The target was a thioredoxin family protein from Chromobacterium: MKNKIDGVGVEVVKFSTSWCGPCKSYAPVFQKAAEALLGDYSFAEVLPEDVDFRSYGVANVPTTIVFVDGFEQGRKQGAMMTTEQIKQFVEASL

The starting binder was a nanobody, numbered sequentially along its chain: QVQLQESGGGLVQAGGSLRLSCAASGSISSFNVMGWYRQAPGKEREFVAGINHVGITNYADSVKGRFTISRDNAKNTVYLQMNSLKPEDTAVYYCAVRELFRGAGGLSRGPGADYWGQGTQVTVSS

The predicted pose of the binder on its target:
């Protein structure tokens, strides 16, 4: 995978559950952002089955965290309603 | 499956130094962050230092200037040089490894796997 930033790159990670109403509303918007920003950032989804959310300090879902070079640079609780909101959040975290 | 083996803990006088090592065995992605966390009795585990696979580092404010993290990628081993130790540094130190998320042209699912060592005790006497 190629990233646009020197170093290791940018990870945009959605922490969610399969049974959360706001998570269900957020999923298609997040998917659309991942497709629209193809090649710029690495997008991922993490469920409670994958990792202990407490290790990341995630108490509420959905939560979106931006990692730069493997280290957290920003987070936002709650669903974002548009791909532009996601893009702006990611850029503000860089 | 990854196993982490810490070593180098012990008892040291305030102002002294210790060097922790953590070797990772098993199959891990070459794209990772290795690091150290610590937990004192009755307190929550806290981040100490991390280093990614290309050598970029991050430190907790409480240890900046006193601790230095480094890694040997050929050995999958991370080191923590701890200088100017204080009684407040007394804790069980845990090695941790996180594999980076790598999307291949879209949204990926996990793993973001977290692996943890069993911990090594560091005790700093006054």
């Amino acid at each position: 995978m190629k990233n646009k930033i020197d170093g290791v790159g940018v990870e945009v990670v959605k922490f969610s559950t399969s049974w959360c109403g706001p998570c269900k509303s957020y999923a298609p918007v997040f998917q659309k952002a991942a497709e629209a920003l193809l090649g710029d950032y690495s997008f991922a989804e993490v469920l409670p089955e994958d990792v202990d959310f407490r290790s990341y300090g995630v108490a509420n879902v959905p939560t979106t965290i931006v990692f730069v070079d493997g280290f957290e640079q920003g987070r936002k609780q709650g669903a974002m309603m548009t791909t532009e909101q996601i893009k702006q959040f990611v850029e503000a975290s860089l | 499956q990854v196993q982490l083996q810490e070593s180098g803990g012990g008892l040291v006088q305030a102002g002294g130094s210790l060097r922790l090592s953590c070797a990772a065995s098993g199959s891990i992605s070459s794209f990772n962050v290795m690091g150290w966390y610590r937990q004192a009795p009755g307190k929550e585990r806290e981040f100490v230092a991390g280093i990614n696979h290309v050598g970029i580092t991050n430190y907790a404010d409480s240890v900046k200037g006193r601790f230095t993290i480094s890694r040997d990628n050929a050995k999958n081993t991370v080191y923590l040089q701890m200088n100017s130790l204080k009684p407040e540094d007394t804790a069980v130190y845990y090695c941790a490894v996180r594999e980076l998320f790598r999307g291949a042209g879209g949204l990926s699912r996990g793993p973001g796997a977290d692996y943890w060592g069993q911990g090594t005790q560091v005790t700093v006497s006054s």

The structures and effects that follow came from a computer model, so they are plausible predictions rather than measurements.

The first step was p.Asn52Asp/p.Leu107His. In the binder, Asn52 of CDR2 had hydrogen-bonded to the backbone of target Asp69, while Leu107 of CDR3 lay against target Phe30, Gln31, Phe43 and Ala44. Predicted affinity fell sharply, and the model found no reliable binding arrangement. A negative charge beside Asp69 or a polar ring on that largely hydrophobic patch could have been responsible.

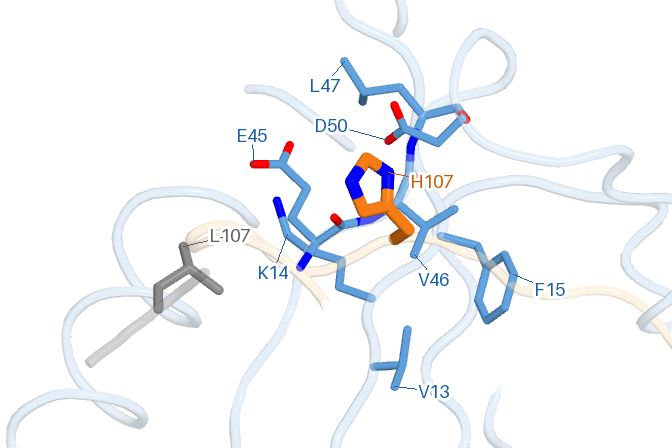
The p.Leu107His variant, overlaid on the earlier pose near target Glu45, Val46 and Leu47, with old side chains gray, new ones orange and target residues blue. Here and below, any dashes link polar atoms that lie close in one sampled model; the text counts only contacts that most of the models share.

Next came p.Val54Lys/p.Gly110Arg. Val54 in CDR2 had no lasting contact, whereas Gly110 in CDR3 paired backbone to backbone with target Glu45. The variant was predicted to bind more weakly than the starting design and could not be placed confidently. A backbone lying so close to a target strand may have left little room for arginine.

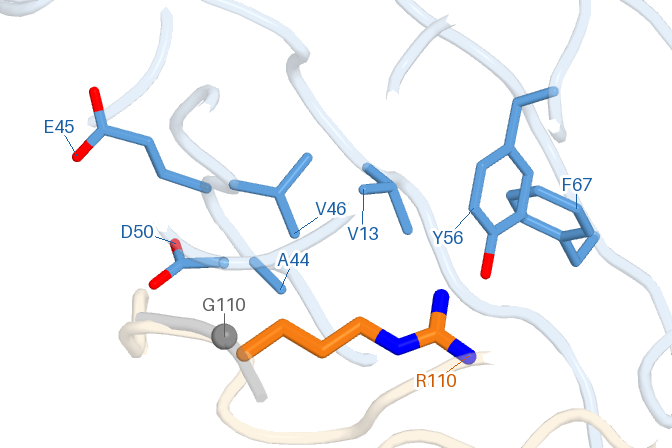
The p.Gly110Arg mutation near target Ala44, Glu45 and Val46.

With p.Gly106Arg/p.Leu107Ser, two CDR3 neighbors changed. Gly106 had grazed target Ala34, Leu38 and Phe43, and Leu107 covered the Phe30 patch. A weaker binder was expected, again without a dependable structure. Serine probably offered too little nonpolar surface, though arginine may also have fitted poorly.

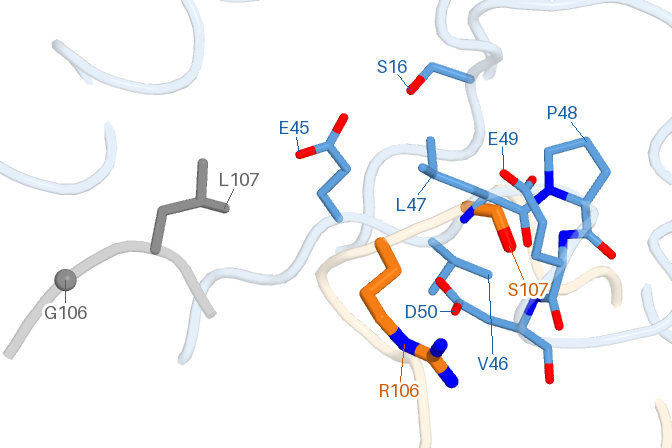
The p.Gly106Arg/p.Leu107Ser variant, overlaid on the earlier pose near target Glu45, Leu47 and Asp50.

Further along CDR3 came p.Pro111Lys/p.Asp114Ser. Pro111 had no steady partner, and Asp114 only brushed target Val51, Ser55 and Tyr56. Predicted affinity rose, making this the best design so far. Lys111 rested against target Asp50, while Ser114 lay on Ser55 and Tyr56 and hydrogen-bonded to the Ser55 backbone, as did binder Trp116. Both mutations made the loop less negative, which plausibly suited this acidic surface.

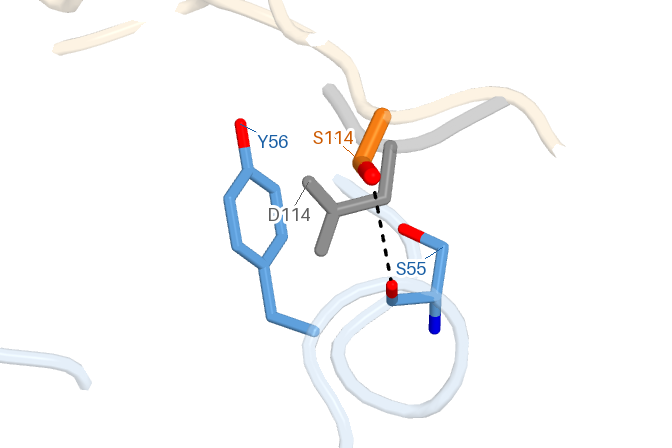
The p.Asp114Ser mutation beside target Ser55 and Tyr56, with the old binder overlaid on the new pose.

On that background, p.Val33Ile/p.Ser108Tyr was tried. Val33 in CDR1 had touched target Gly70 and Phe71, and Ser108 in CDR3 had hydrogen-bonded to the backbone of target Phe43 and Glu45. The pair was predicted to bind much more weakly, and no convincing complex emerged. Either larger side chain might have crowded a close fit.

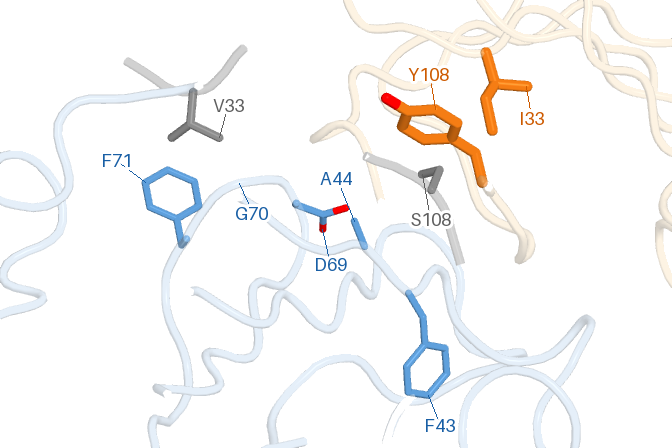
The p.Val33Ile/p.Ser108Tyr mutations with target Phe43, Ala44, Gly70 and Phe71.

The step p.Arg98Lys/p.Arg109Trp replaced two CDR3 arginines. Arg98 had formed a salt bridge with target Glu11, bonded to the Gly70 backbone and leaned on Tyr56 and Phe67. Arg109 had a salt bridge to target Asp50 and touched Leu47. Predicted affinity dropped steeply, leaving the binder's position uncertain. Lysine keeps the charge but lacks arginine's broad hydrogen-bonding group, and tryptophan cannot form a salt bridge, so both were suspects.

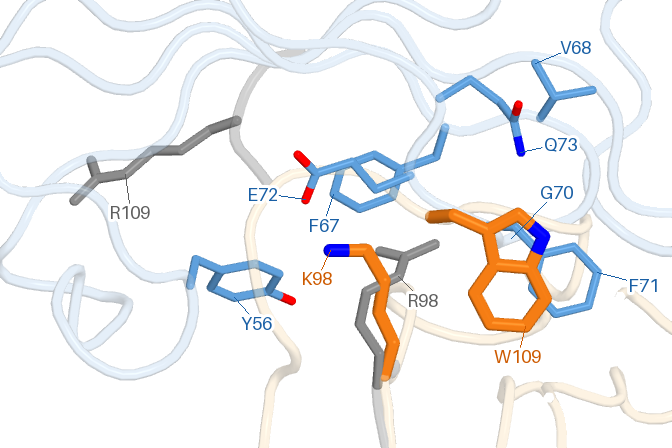
The p.Arg98Lys/p.Arg109Trp variant, overlaid on the earlier pose near target Tyr56, Phe67 and Gly70.

In p.Phe31Tyr/p.Asn52Met, Phe31 of CDR1 had only skimmed target Ile5 and Asp6, and Asn52 held the bond to the target's Asp69 backbone. This was expected to be a far weaker binder, with no trustworthy pose. Methionine could not supply asparagine's hydrogen bond, although the tyrosine may have contributed too.

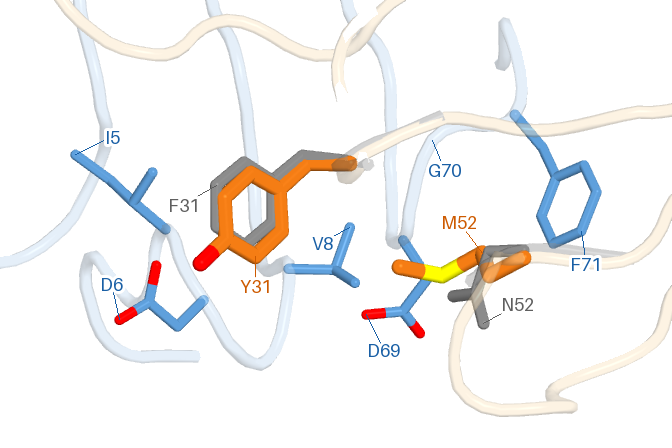
The p.Phe31Tyr/p.Asn52Met variant, overlaid on the earlier pose near target Ile5, Asp6 and Asp69.

Then came p.Leu100Gly/p.Gly112Val, both in CDR3. Leu100 had rested on target Glu11, and the Gly112 backbone had bonded to target Tyr56. Predicted affinity fell a long way, and the model settled on no clear arrangement. Removing leucine would sacrifice packing, while valine might forbid a loop shape that glycine allowed.

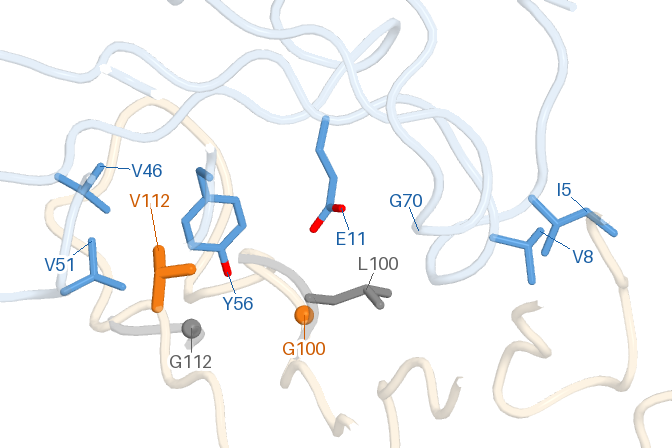
The p.Leu100Gly/p.Gly112Val mutations near target Val8, Glu11 and Tyr56.

The following step was p.Asn58Leu/p.Ser114His. Asn58 in CDR2 had lain on target Phe71, and Ser114 against target Ser55 and Tyr56. The variant was predicted to bind more tightly and became the best design so far. Leu58 and His114 kept those partners, although serine's hydrogen bond disappeared. Leucine probably matched the phenyl ring better, and histidine may have offered a broader surface to Tyr56.

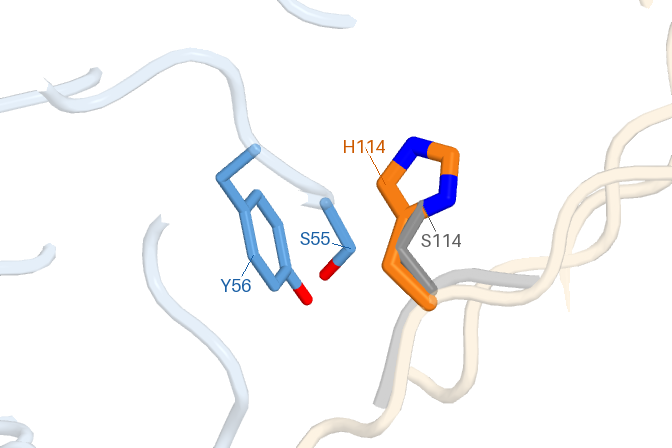
The p.Ser114His mutation beside target Ser55 and Tyr56.

From there, p.Phe31Val/p.Arg102Ala shortened two side chains. Phe31 now sat on target Asp6, and Arg102 in CDR3 lightly touched target Ser42. Predicted affinity declined. Neither replacement kept a steady contact, binder His53 left target Val8, and binder Gly103 lost its backbone bond to Ser42. These peripheral residues may have steadied their loops or, in arginine's case, supplied useful charge.

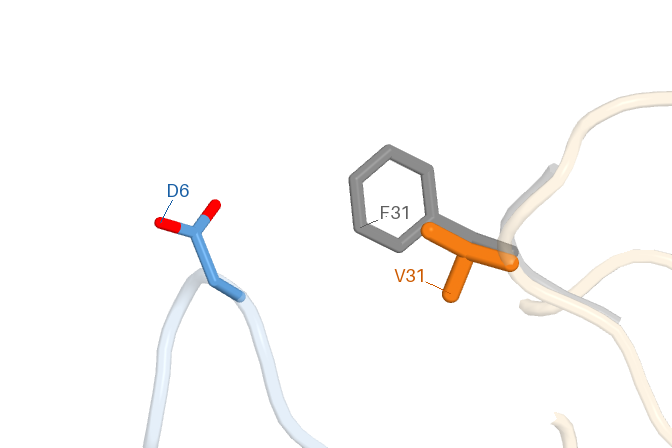
The p.Phe31Val mutation beside target Asp6.

Another step combined p.Ile56Lys/p.Gly106Leu. Ile56 in CDR2 had lain against target Asp69, and Gly106 hovered by target Ala34, Leu38 and Phe43. Predicted affinity was essentially unchanged, so neither mutation was kept. Lys56 gained a salt bridge to Asp69, and Leu106 reached target Ala34, Glu35 and Leu38, but binder Gly103 and Leu107 let go of target Ser42 and Glu45, respectively. Gains and losses may have cancelled.

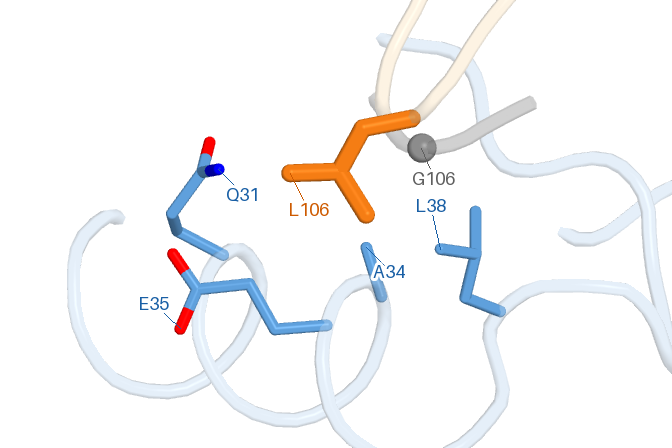
The p.Gly106Leu mutation near target Ala34, Glu35 and Leu38.

In p.His53Arg/p.His114Ser, His53 of CDR2 had touched target Val8, and His114 had covered target Ser55 and Tyr56. A much weaker binder was expected. Arg53 found no stable partner, Ser114 made only glancing contact, and binder Arg98, Leu100 and Phe101 all lost interactions with target Glu11. Serine at 114 had been accommodated earlier, so Arg53 or the combination may have unseated CDR3.

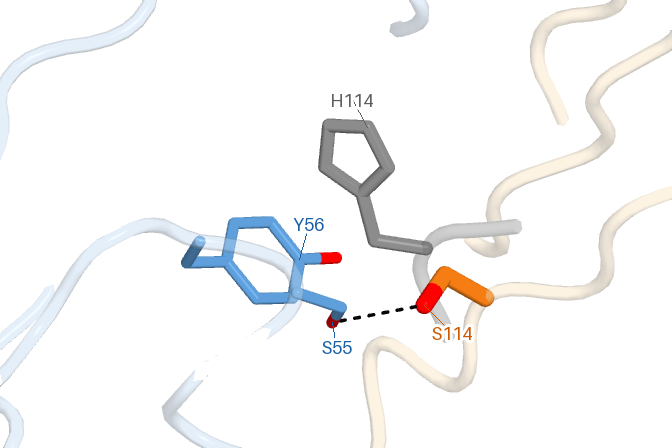
The p.His114Ser mutation beside target Ser55 and Tyr56.

The step p.Phe31Tyr/p.Gly50Tyr introduced two tyrosines. Phe31 had rested on target Asp6, and Gly50 in CDR2 had just reached target Phe71. The variant was predicted to bind far more weakly and had no credible pose. Position 50 may have lacked room for a ring, but Tyr31 had now appeared in two such variants and could not be cleared.

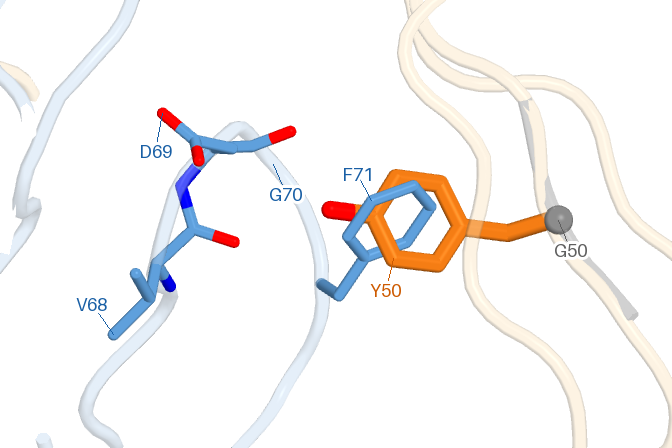
The p.Gly50Tyr variant, overlaid on the earlier pose near target Asp69, Gly70 and Phe71.

Next was p.Leu58Met/p.Gly110Pro, where Leu58 had lain on target Phe71 and Gly110 paired with the backbone of target Glu45. Predicted affinity went down. Met58 kept Phe71 and reached target Gln73, while Pro110 touched target Ala44 but lost the Glu45 pairing. Proline has no backbone NH, and together with the earlier arginine variant this suggested that glycine's small, unobstructed backbone suited the site.

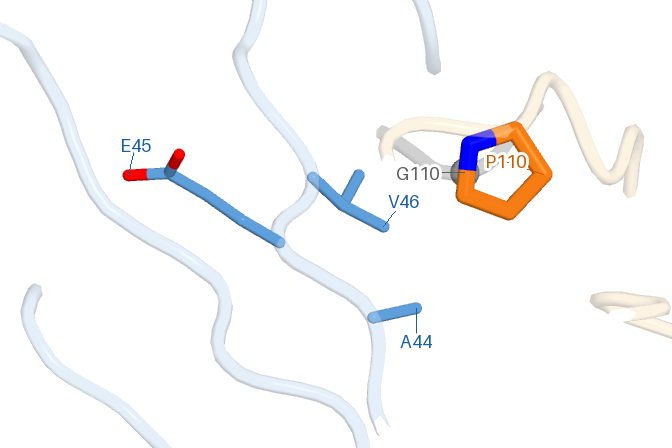
The p.Gly110Pro mutation beside target Ala44, Glu45 and Val46.

In p.Phe101Ile/p.His114Asp, Phe101 of CDR3 had bonded through its backbone to target Glu11 and nestled among Val13, Ala44, Val46, Tyr56 and Phe67. His114 lay on target Ser55 and Tyr56. Predicted affinity plunged. Ile101 retained only Val46 and Tyr56, Asp114 scarcely reached Ser55, and binder Arg98 lost target Glu11, Phe67 and Gly70. Isoleucine probably underfilled the hydrophobic hollow, while aspartate restored an apparently unhelpful charge.

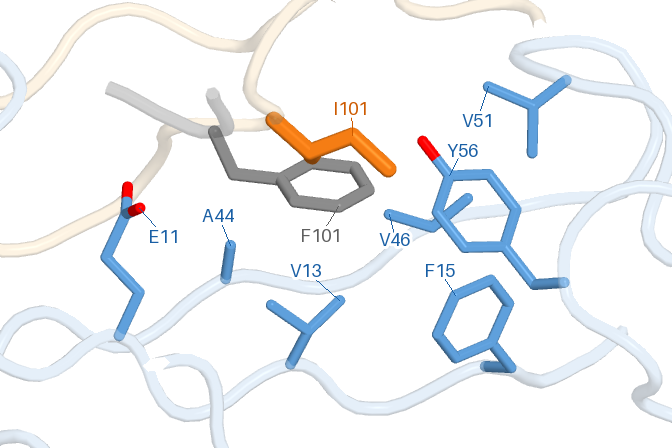
The p.Phe101Ile mutation among target Val13, Val46 and Tyr56.

With p.Val33Met/p.Arg98Tyr, the residues replaced were Val33, on target Gly70 and Phe71, and Arg98, which linked target Glu11, Tyr56, Phe67 and Gly70. The result was expected to be a far weaker binder. Met33 shifted to target Asp69, and Tyr98 touched Asp69 and Gly70, with only a hydrogen bond to Glu11. Losing the salt bridge was a likely cost, though the earlier lysine variant hinted that arginine's shape mattered too.

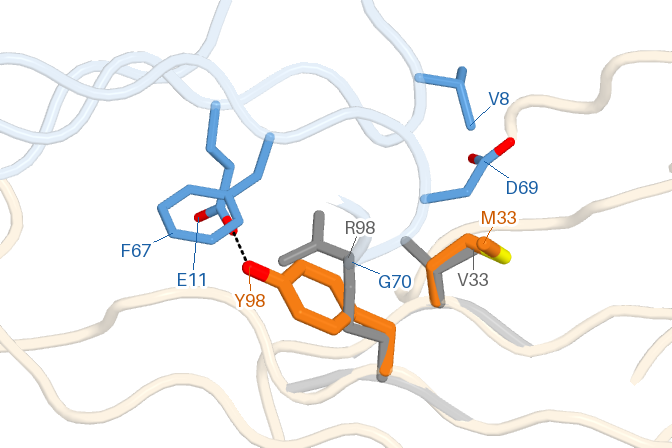
The p.Val33Met/p.Arg98Tyr mutations near target Glu11, Asp69 and Gly70, with the old binder overlaid on the new pose.

The step p.Gly106Val/p.Leu107Val returned to Gly106, loosely beside target Ala34, Leu38 and Phe43, and Leu107, against target Phe30, Gln31, Phe43, Ala44 and Glu45. This variant was predicted to bind more tightly and took over as the best design so far. Val106 settled on target Ala34 and Glu35, and Val107 kept all of leucine's partners, although binder His53, Phe101 and Gly103 each gave up a contact. Two compact hydrophobic side chains may have shared the space between the target's helix and strand especially well.

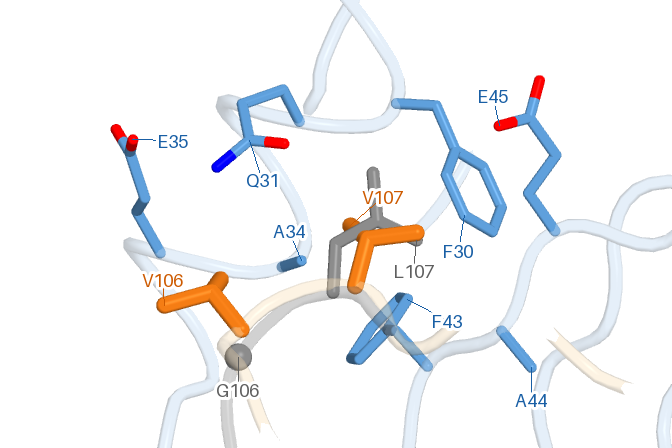
The p.Gly106Val/p.Leu107Val mutations near target Phe30, Ala34, Glu35 and Phe43.

That design then received p.Leu58Ile/p.Ser108Pro. Leu58 had touched target Phe71, and Ser108 had bonded to the backbone of target Phe43 and Glu45. Predicted affinity fell sharply. Ile58 stayed on Phe71, but Pro108 kept only the Glu45 pairing, and binder Val107 slipped off Phe43. Lacking both a hydroxyl and a backbone NH, proline probably loosened the pairing with the target strand.

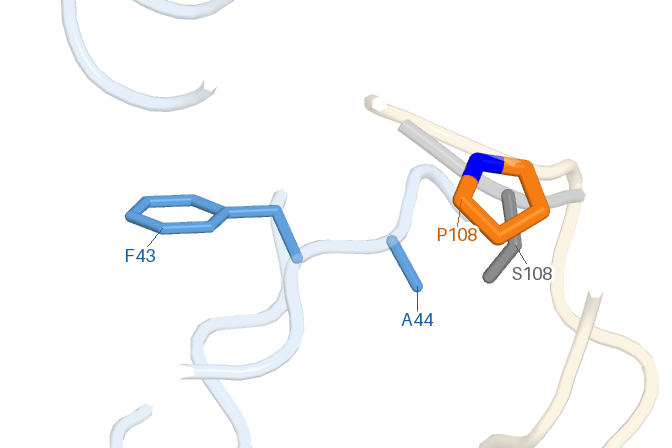
The p.Ser108Pro mutation beside target Phe43 and Ala44.

The best design overall carried p.Asn58Leu/p.Gly106Val/p.Leu107Val/p.Pro111Lys/p.Asp114His relative to the start. It had a confidently modelled interface and was predicted to bind far more tightly than the original nanobody.

Its sequence was: QVQLQESGGGLVQAGGSLRLSCAASGSISSFNVMGWYRQAPGKEREFVAGINHVGITLYADSVKGRFTISRDNAKNTVYLQMNSLKPEDTAVYYCAVRELFRGAGVVSRGKGAHYWGQGTQVTVSS

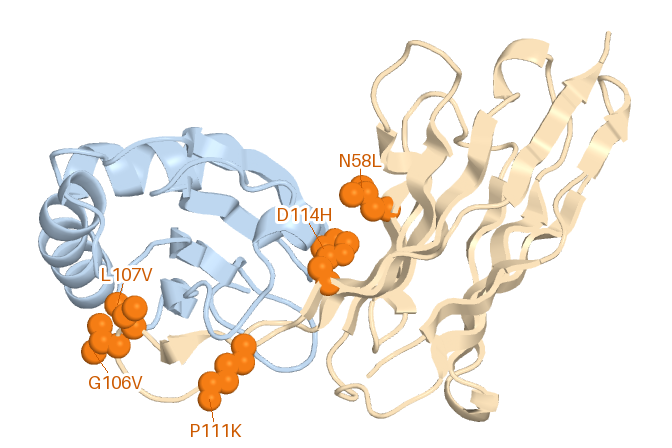
The final complex, with the target pale blue, the binder pale orange and side chains differing from the start shown as orange spheres.

Because mutations came in pairs, individual contributions remained inferences, but the predictions favored an interface carried mainly by CDR3. They favored binder Arg98 against target Glu11, Leu100 beside it, and aromatic Phe101 among target Val13, Val46, Tyr56 and Phe67. Compact hydrophobic residues suited binder positions 106 and 107, while Ser108 and Gly110 paired with the target strand at Phe43 and Glu45. Positive side chains at 109 and 111 faced target Asp50, and Gly112 and His114 met target Tyr56. Outside CDR3, the predictions favored Val33 and Leu58 on target Phe71, and Asn52 bonded to the Asp69 backbone.

They disfavored proline or bulk at binder positions 108 and 110, polar residues at 107, and aspartate at 52 or 114. Replacing Arg98, Phe101 or Asn52, or enlarging Val33, always accompanied a large predicted loss of affinity.